Our starting design is an antibody Fv that sits across an acidic loop and the neighboring strands of transcription elongation factor GreA from Oscillibacter sp., or possibly one domain of that protein. Nothing here has been made or tested, so every structure and binding effect is a prediction.

The target sequence is: MIKTARVITGKSKSGEIGLFDTVEVYFEEDGETQKIQIVTTLRQDAMKGFISKESPVGKALMGHRAGDRVCVEVNPGYSYYVKILAIEKGEDDESLPISTF

The starting Fv is: VH: DVQLQESGPSLVKPSQTLSLTCSVTGDSITSNVRSWIRKFPGNRLEYMGYVRANGRAVYNPSLKSRISITRDTSKNQYYLDLNSVTTEDTATYYCANTLEGYWGQGTLVTVSA VL: DIVLTQSPATLSVTPGNSVSLSCRASQSVSRSLHWYQQKSHESPRLLIKFASELDSGIPSRFSGSGSGTDFTLSINSVETEDFGMYFCQQDKGPPRTFGGGTKLEIK

Numbering runs sequentially along each chain. At the loop, heavy-chain R52 hydrogen-bonds to the backbone of target D30 and forms a salt bridge with E32, while heavy-chain A53 pairs backbone to backbone with target E29. Target Y26 lies against heavy-chain L99 and light-chain F50, and hydrogen-bonds with light-chain D91 and R96. Light-chain S30 and K92 meet target E24, and light-chain E53 pairs with target K83. We call the best design so far the parent sequence, and each step is built on it and compared with it.

We begin with heavy-chain V33->M, light-chain R31->L and light-chain K92->Q, which together are predicted to bind worse than the parent sequence. The methionine gains a backbone hydrogen bond with target E29, and the leucine keeps the contact with L85. But the glutamine trades a salt bridge to target E24 for a neutral hydrogen bond, and heavy-chain R52 loses its bond to the target backbone. Removing two positive charges near an acidic surface may hurt, though we cannot separate the three substitutions.

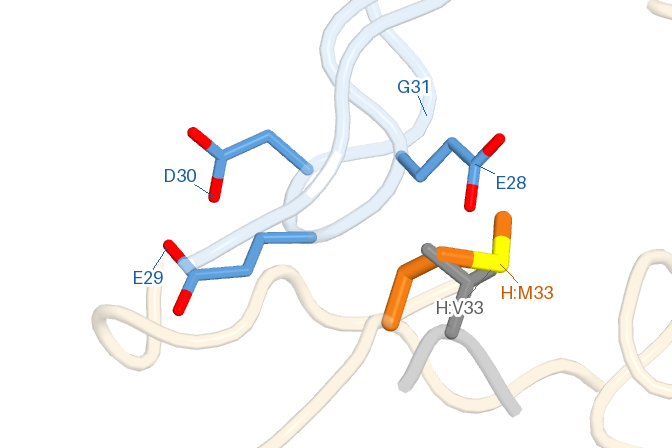
Heavy-chain V33->M beside target E28 through G31, with the old side chain gray, the new one orange and target residues blue. Throughout, dashed lines are the polar contacts of just the one model drawn; the text goes by what most predictions agree on, which may be fewer bonds.

Heavy-chain N32->G yields a binder predicted to grip about as firmly as the parent sequence. Neither residue makes steady contact with the target, so this CDR-H1 side chain seems dispensable. Light-chain D91 lets go of target Y26 at no apparent cost. We keep the starting design.

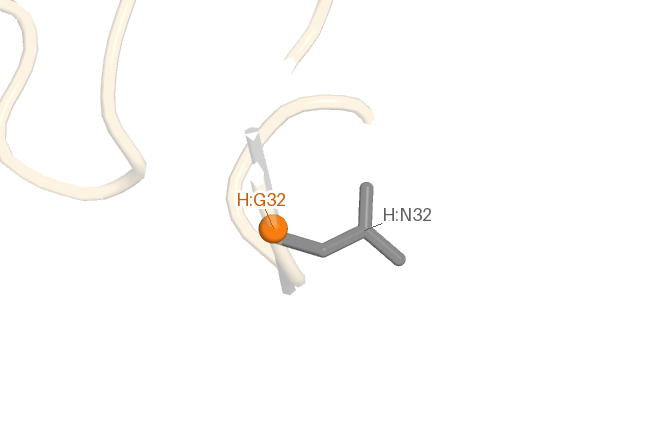
Heavy-chain N32->G, with no target residue near enough to draw.

Next we evaluate light-chain K92->M, and expect it to bind about as strongly as the parent sequence. Methionine keeps the length of lysine without its charge, and only grazes target E24 and T33. The salt bridge therefore looks optional, perhaps because an exposed ion pair gains little over contact with water.

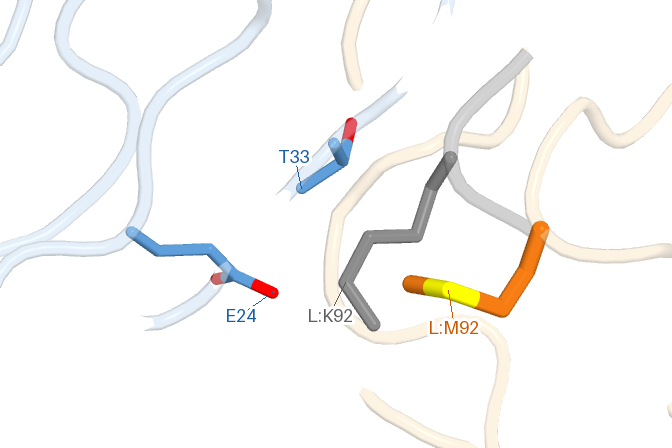
Light-chain K92->M beside target E24 and T33.

Against the parent sequence, light-chain K92->H roughly ties on predicted binding. Histidine also gives up the salt bridge, but rests against target T33, and light-chain S32 gains a hydrogen bond to that threonine. Gains and losses appear to balance, and the lysine stays.

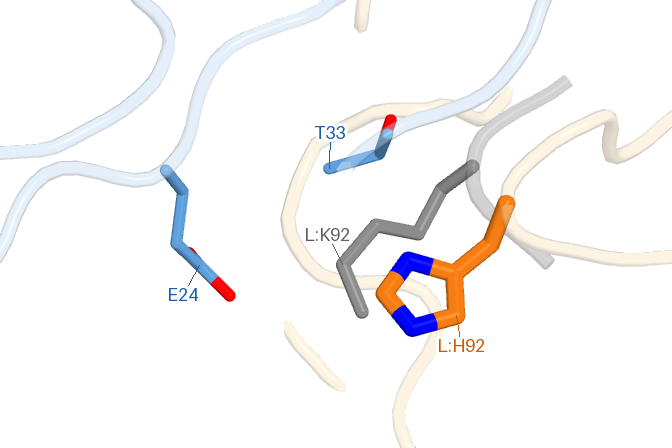
Light-chain K92->H beside target E24 and T33.

Now take heavy-chain N32->G, heavy-chain R52->K and light-chain R96->K, which are predicted to bind better than the parent sequence. Heavy-chain K52 keeps the salt bridge to target E32 but loses the bond to the D30 backbone. Light-chain K96 still reaches the backbone of target G31, but no longer Y26. These losses do not explain a gain. Since the glycine alone was neutral, the slimmer lysines may fit the loop better, but neither is tested alone. All three substitutions go into the new parent sequence.

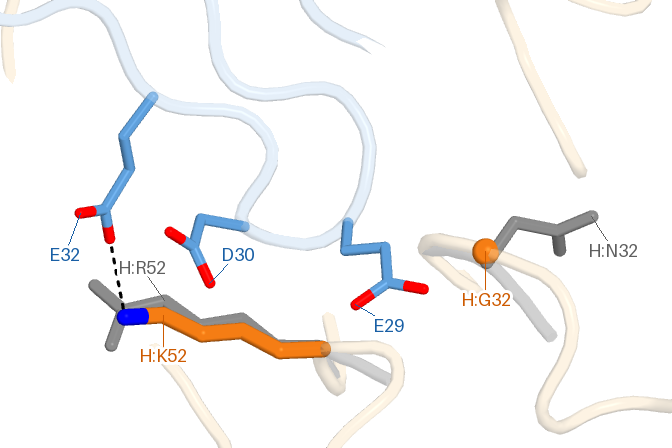
Heavy-chain R52->K and N32->G, with target E29, D30 and E32.

Heavy-chain Y50->P, heavy-chain K52->L and light-chain K92->M yield a binder expected to grip far less firmly. Target E32 loses both the tyrosine's hydrogen bond and the heavy-chain lysine's salt bridge, and heavy-chain A53 comes away from the E29 backbone. Proline may also distort its own strand. The methionine was tolerated earlier, so suspicion falls on the heavy-chain pair.

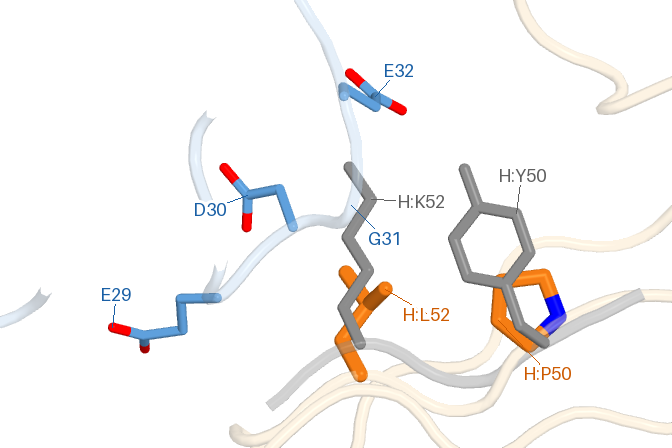
Heavy-chain K52->L and Y50->P beside target E29 through E32.

We then try heavy-chain V33->S, heavy-chain A53->G and light-chain K96->Y, and predict much weaker binding. The variant has no reliable placement on the target, so we cannot describe its contacts. All three original residues faced the acidic loop. Trimming two and putting a bulky, uncharged ring at the third may spoil the site that receives it.

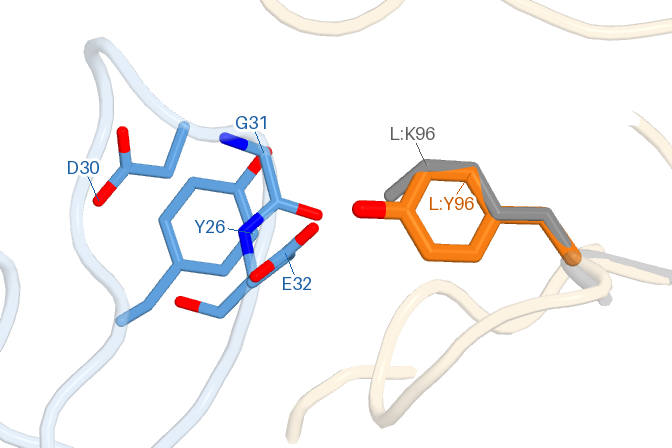
Light-chain K96->Y, with the variant overlaid on the earlier design's pose, near target Y26, D30, G31 and E32.

Against the parent sequence, light-chain K92->Y wins on predicted binding. The salt bridge to target E24 becomes a hydrogen bond, and the ring lies against both E24 and T33. Methionine and histidine, which only tied in the starting design, did not offer that combination. A broad packing surface with a polar tip seems to suit this spot in the strands, and we carry the tyrosine forward.

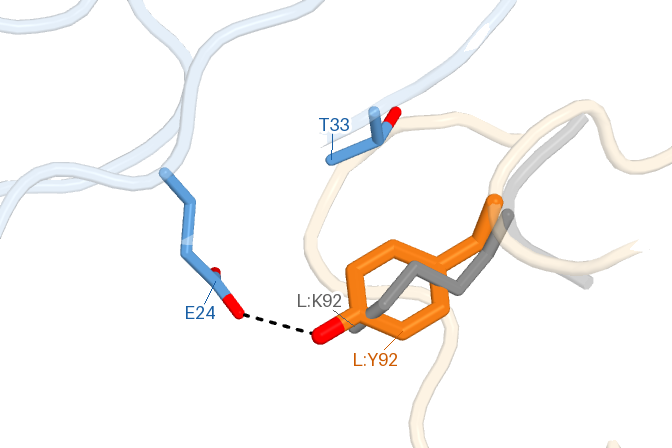
Light-chain K92->Y beside target E24 and T33.

Relative to this parent sequence, heavy-chain L99->K, light-chain R31->K and light-chain Y92->L are expected to bind worse. The new leucine touches target T33 but cannot hydrogen-bond to E24. Heavy-chain K99 only skims target Y26, where leucine had packed, and light-chain position 31 makes little contact either way. Either loss could matter, so we leave all three behind.

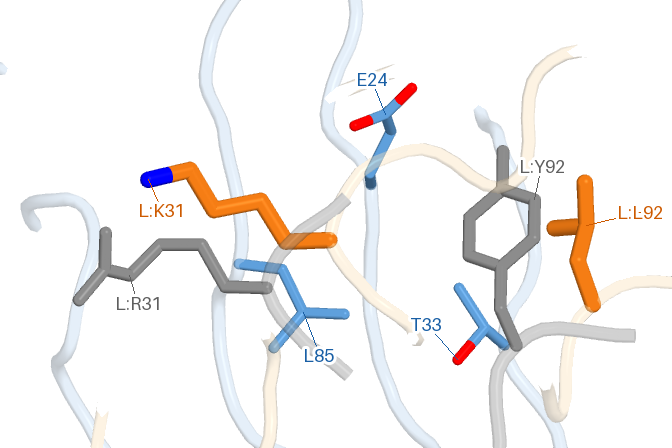
Light-chain Y92->L and R31->K, with target E24, T33 and L85.

Heavy-chain V33->A yields a binder predicted to grip less firmly. Both residues just brush target E28 through G31, and heavy-chain Y50 even gains contact with target E32, so the contacts do not explain the drop. The branched valine may fill space beneath the loop or support its neighbors.

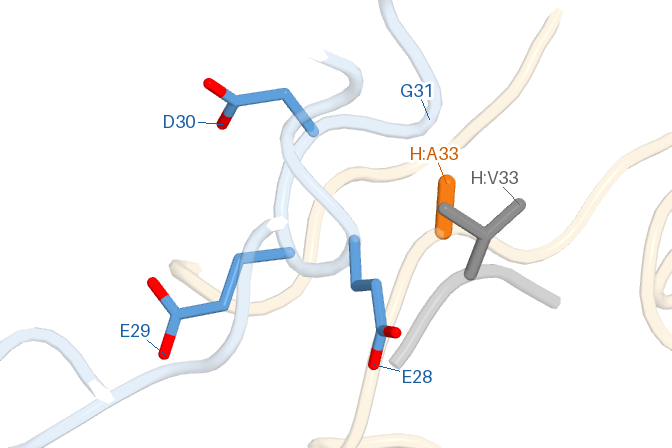
Heavy-chain V33->A beside target E28 through G31.

Now we evaluate heavy-chain K52->R, light-chain S32->N and light-chain E53->D, and expect about the same binding strength. Arginine restores the bond to the target D30 backbone, asparagine packs against target Y26 and L85, and aspartate keeps the salt bridge to K83. Heavy-chain Y50 engages target G31, while heavy-chain L99 shifts from Y26 to E28. Extra contacts do not guarantee a gain, and the parent sequence stands.

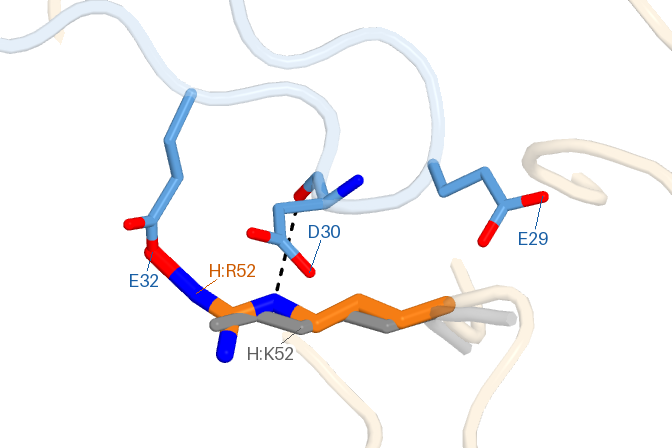
Heavy-chain K52->R beside target E29, D30 and E32.

Against the parent sequence, heavy-chain Y50->D is predicted to lose by a wide margin. In the parent's model the tyrosine only lightly touches target D30, G31 and E32, and the aspartate makes no steady contact. Light-chain K96 also loses its bond to target G31, and a new salt bridge from heavy-chain R56 to target E32 does not make up the difference. We can infer that losing the ring leaves a gap, and that a negative charge is unwelcome beside this loop.

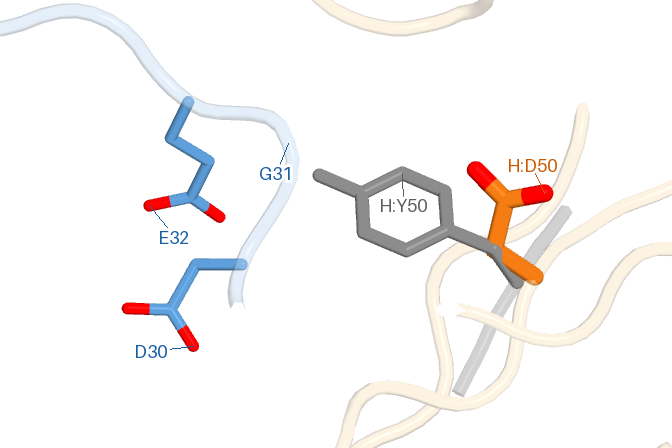
Heavy-chain Y50->D beside target D30, G31 and E32.

Light-chain E53->D, D55->H and P94->N are predicted to bind better than the parent sequence, and we adopt all three. The shorter acid still pairs with target K83, while the other two positions have no steady target contact before or after. Heavy-chain Y50 engages target G31 and heavy-chain L99 moves to E28, but both shifts also appeared in the earlier tie containing E53->D. The gain may be indirect, coming from less negative charge or a more flexible CDR-L3.

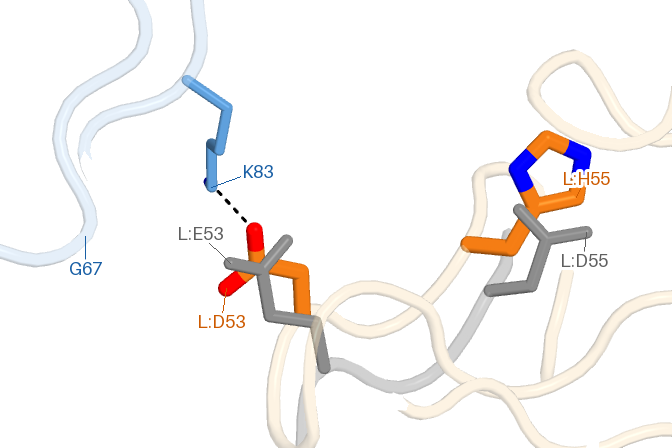
Light-chain E53->D and D55->H, with target G67 and K83.

Heavy-chain A53->L, light-chain S30->P and light-chain Y92->R yield a binder expected to grip far less firmly. The leucine preserves the contacts with target E29. Proline, however, cannot give the serine's hydrogen bond to target E24, and although arginine forms a salt bridge there, both light-chain positions lose their packing against target L85. An ion pair apparently cannot offset the combined changes, and the parent sequence is unchanged.

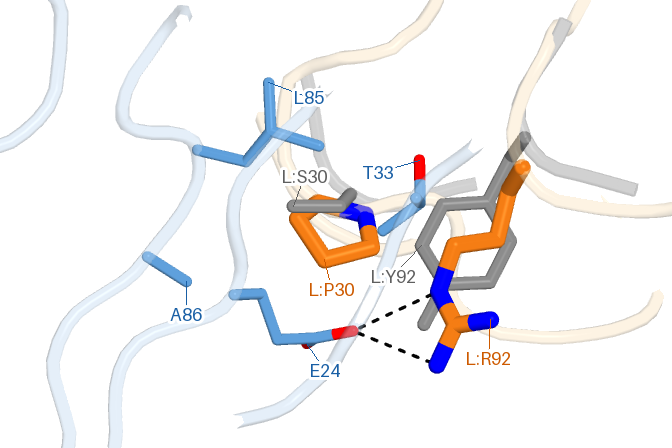
Light-chain Y92->R and S30->P, with target E24, T33, L85 and A86.

We evaluate heavy-chain V33->A on this newer parent sequence, and again predict weaker binding. Valine brushes target E28 through G31, whereas alanine reaches only E28 and E29. Seeing the drop in two backgrounds suggests that the valine's bulk matters despite its light contact.

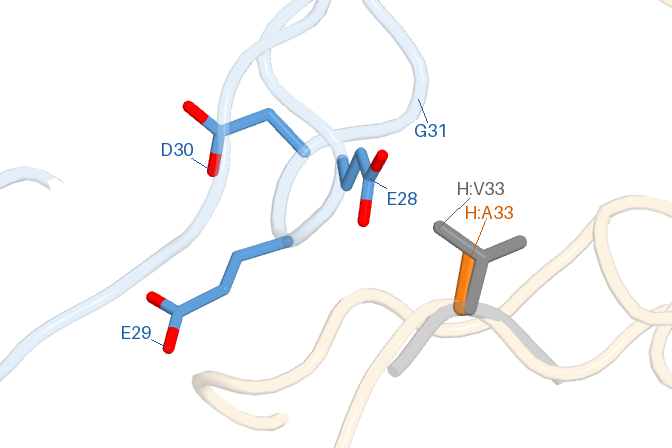
Heavy-chain V33->A near target E28, E29, D30 and G31.

The best design overall carries heavy-chain N32->G and R52->K, with light-chain E53->D, D55->H, K92->Y, P94->N and R96->K. It is predicted to bind far better than the start, with moderate confidence in the modelled interface.

Its sequence is: VH: DVQLQESGPSLVKPSQTLSLTCSVTGDSITSGVRSWIRKFPGNRLEYMGYVKANGRAVYNPSLKSRISITRDTSKNQYYLDLNSVTTEDTATYYCANTLEGYWGQGTLVTVSA VL: DIVLTQSPATLSVTPGNSVSLSCRASQSVSRSLHWYQQKSHESPRLLIKFASDLHSGIPSRFSGSGSGTDFTLSINSVETEDFGMYFCQQDYGNPKTFGGGTKLEIK

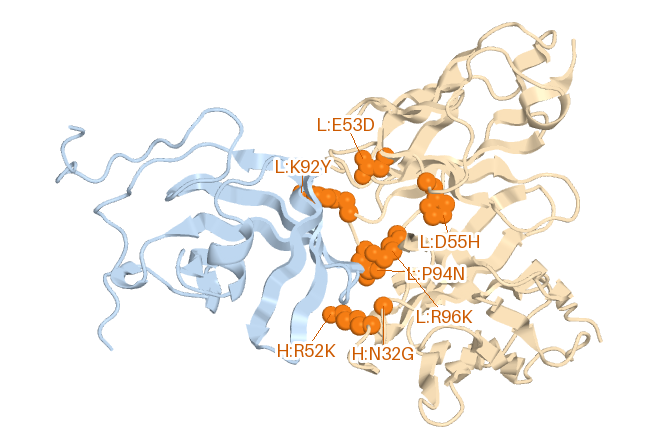
The whole final complex, with the target pale blue, the binder pale orange and side chains that differ from the start as orange spheres.

So what does this target want? At the acidic loop, the predictions favor tyrosine at heavy-chain 50 against the backbone of target D30 and G31, a positive side chain at heavy-chain 52 for target E32, and valine over alanine at heavy-chain 33. The best design also keeps heavy-chain A53 paired with target E29 and light-chain K96 bonded to target G31.

Along the strands, the predictions favor tyrosine at light-chain 92, hydrogen-bonding to target E24 and packing across T33 and L85, with light-chain S30 alongside. Light-chain F50 covers target Y26, K83 and L85, light-chain D91 bonds to Y26, and either acid at light-chain 53 pairs with K83. The predictions argue against shrinking the side chains that cradle the loop or adding negative charge beside it, and proline at heavy-chain 50 or light-chain 30 appears only in combinations that fare badly. One negative charge remains by the loop, heavy-chain E100 near target E28, and replacing it is untested.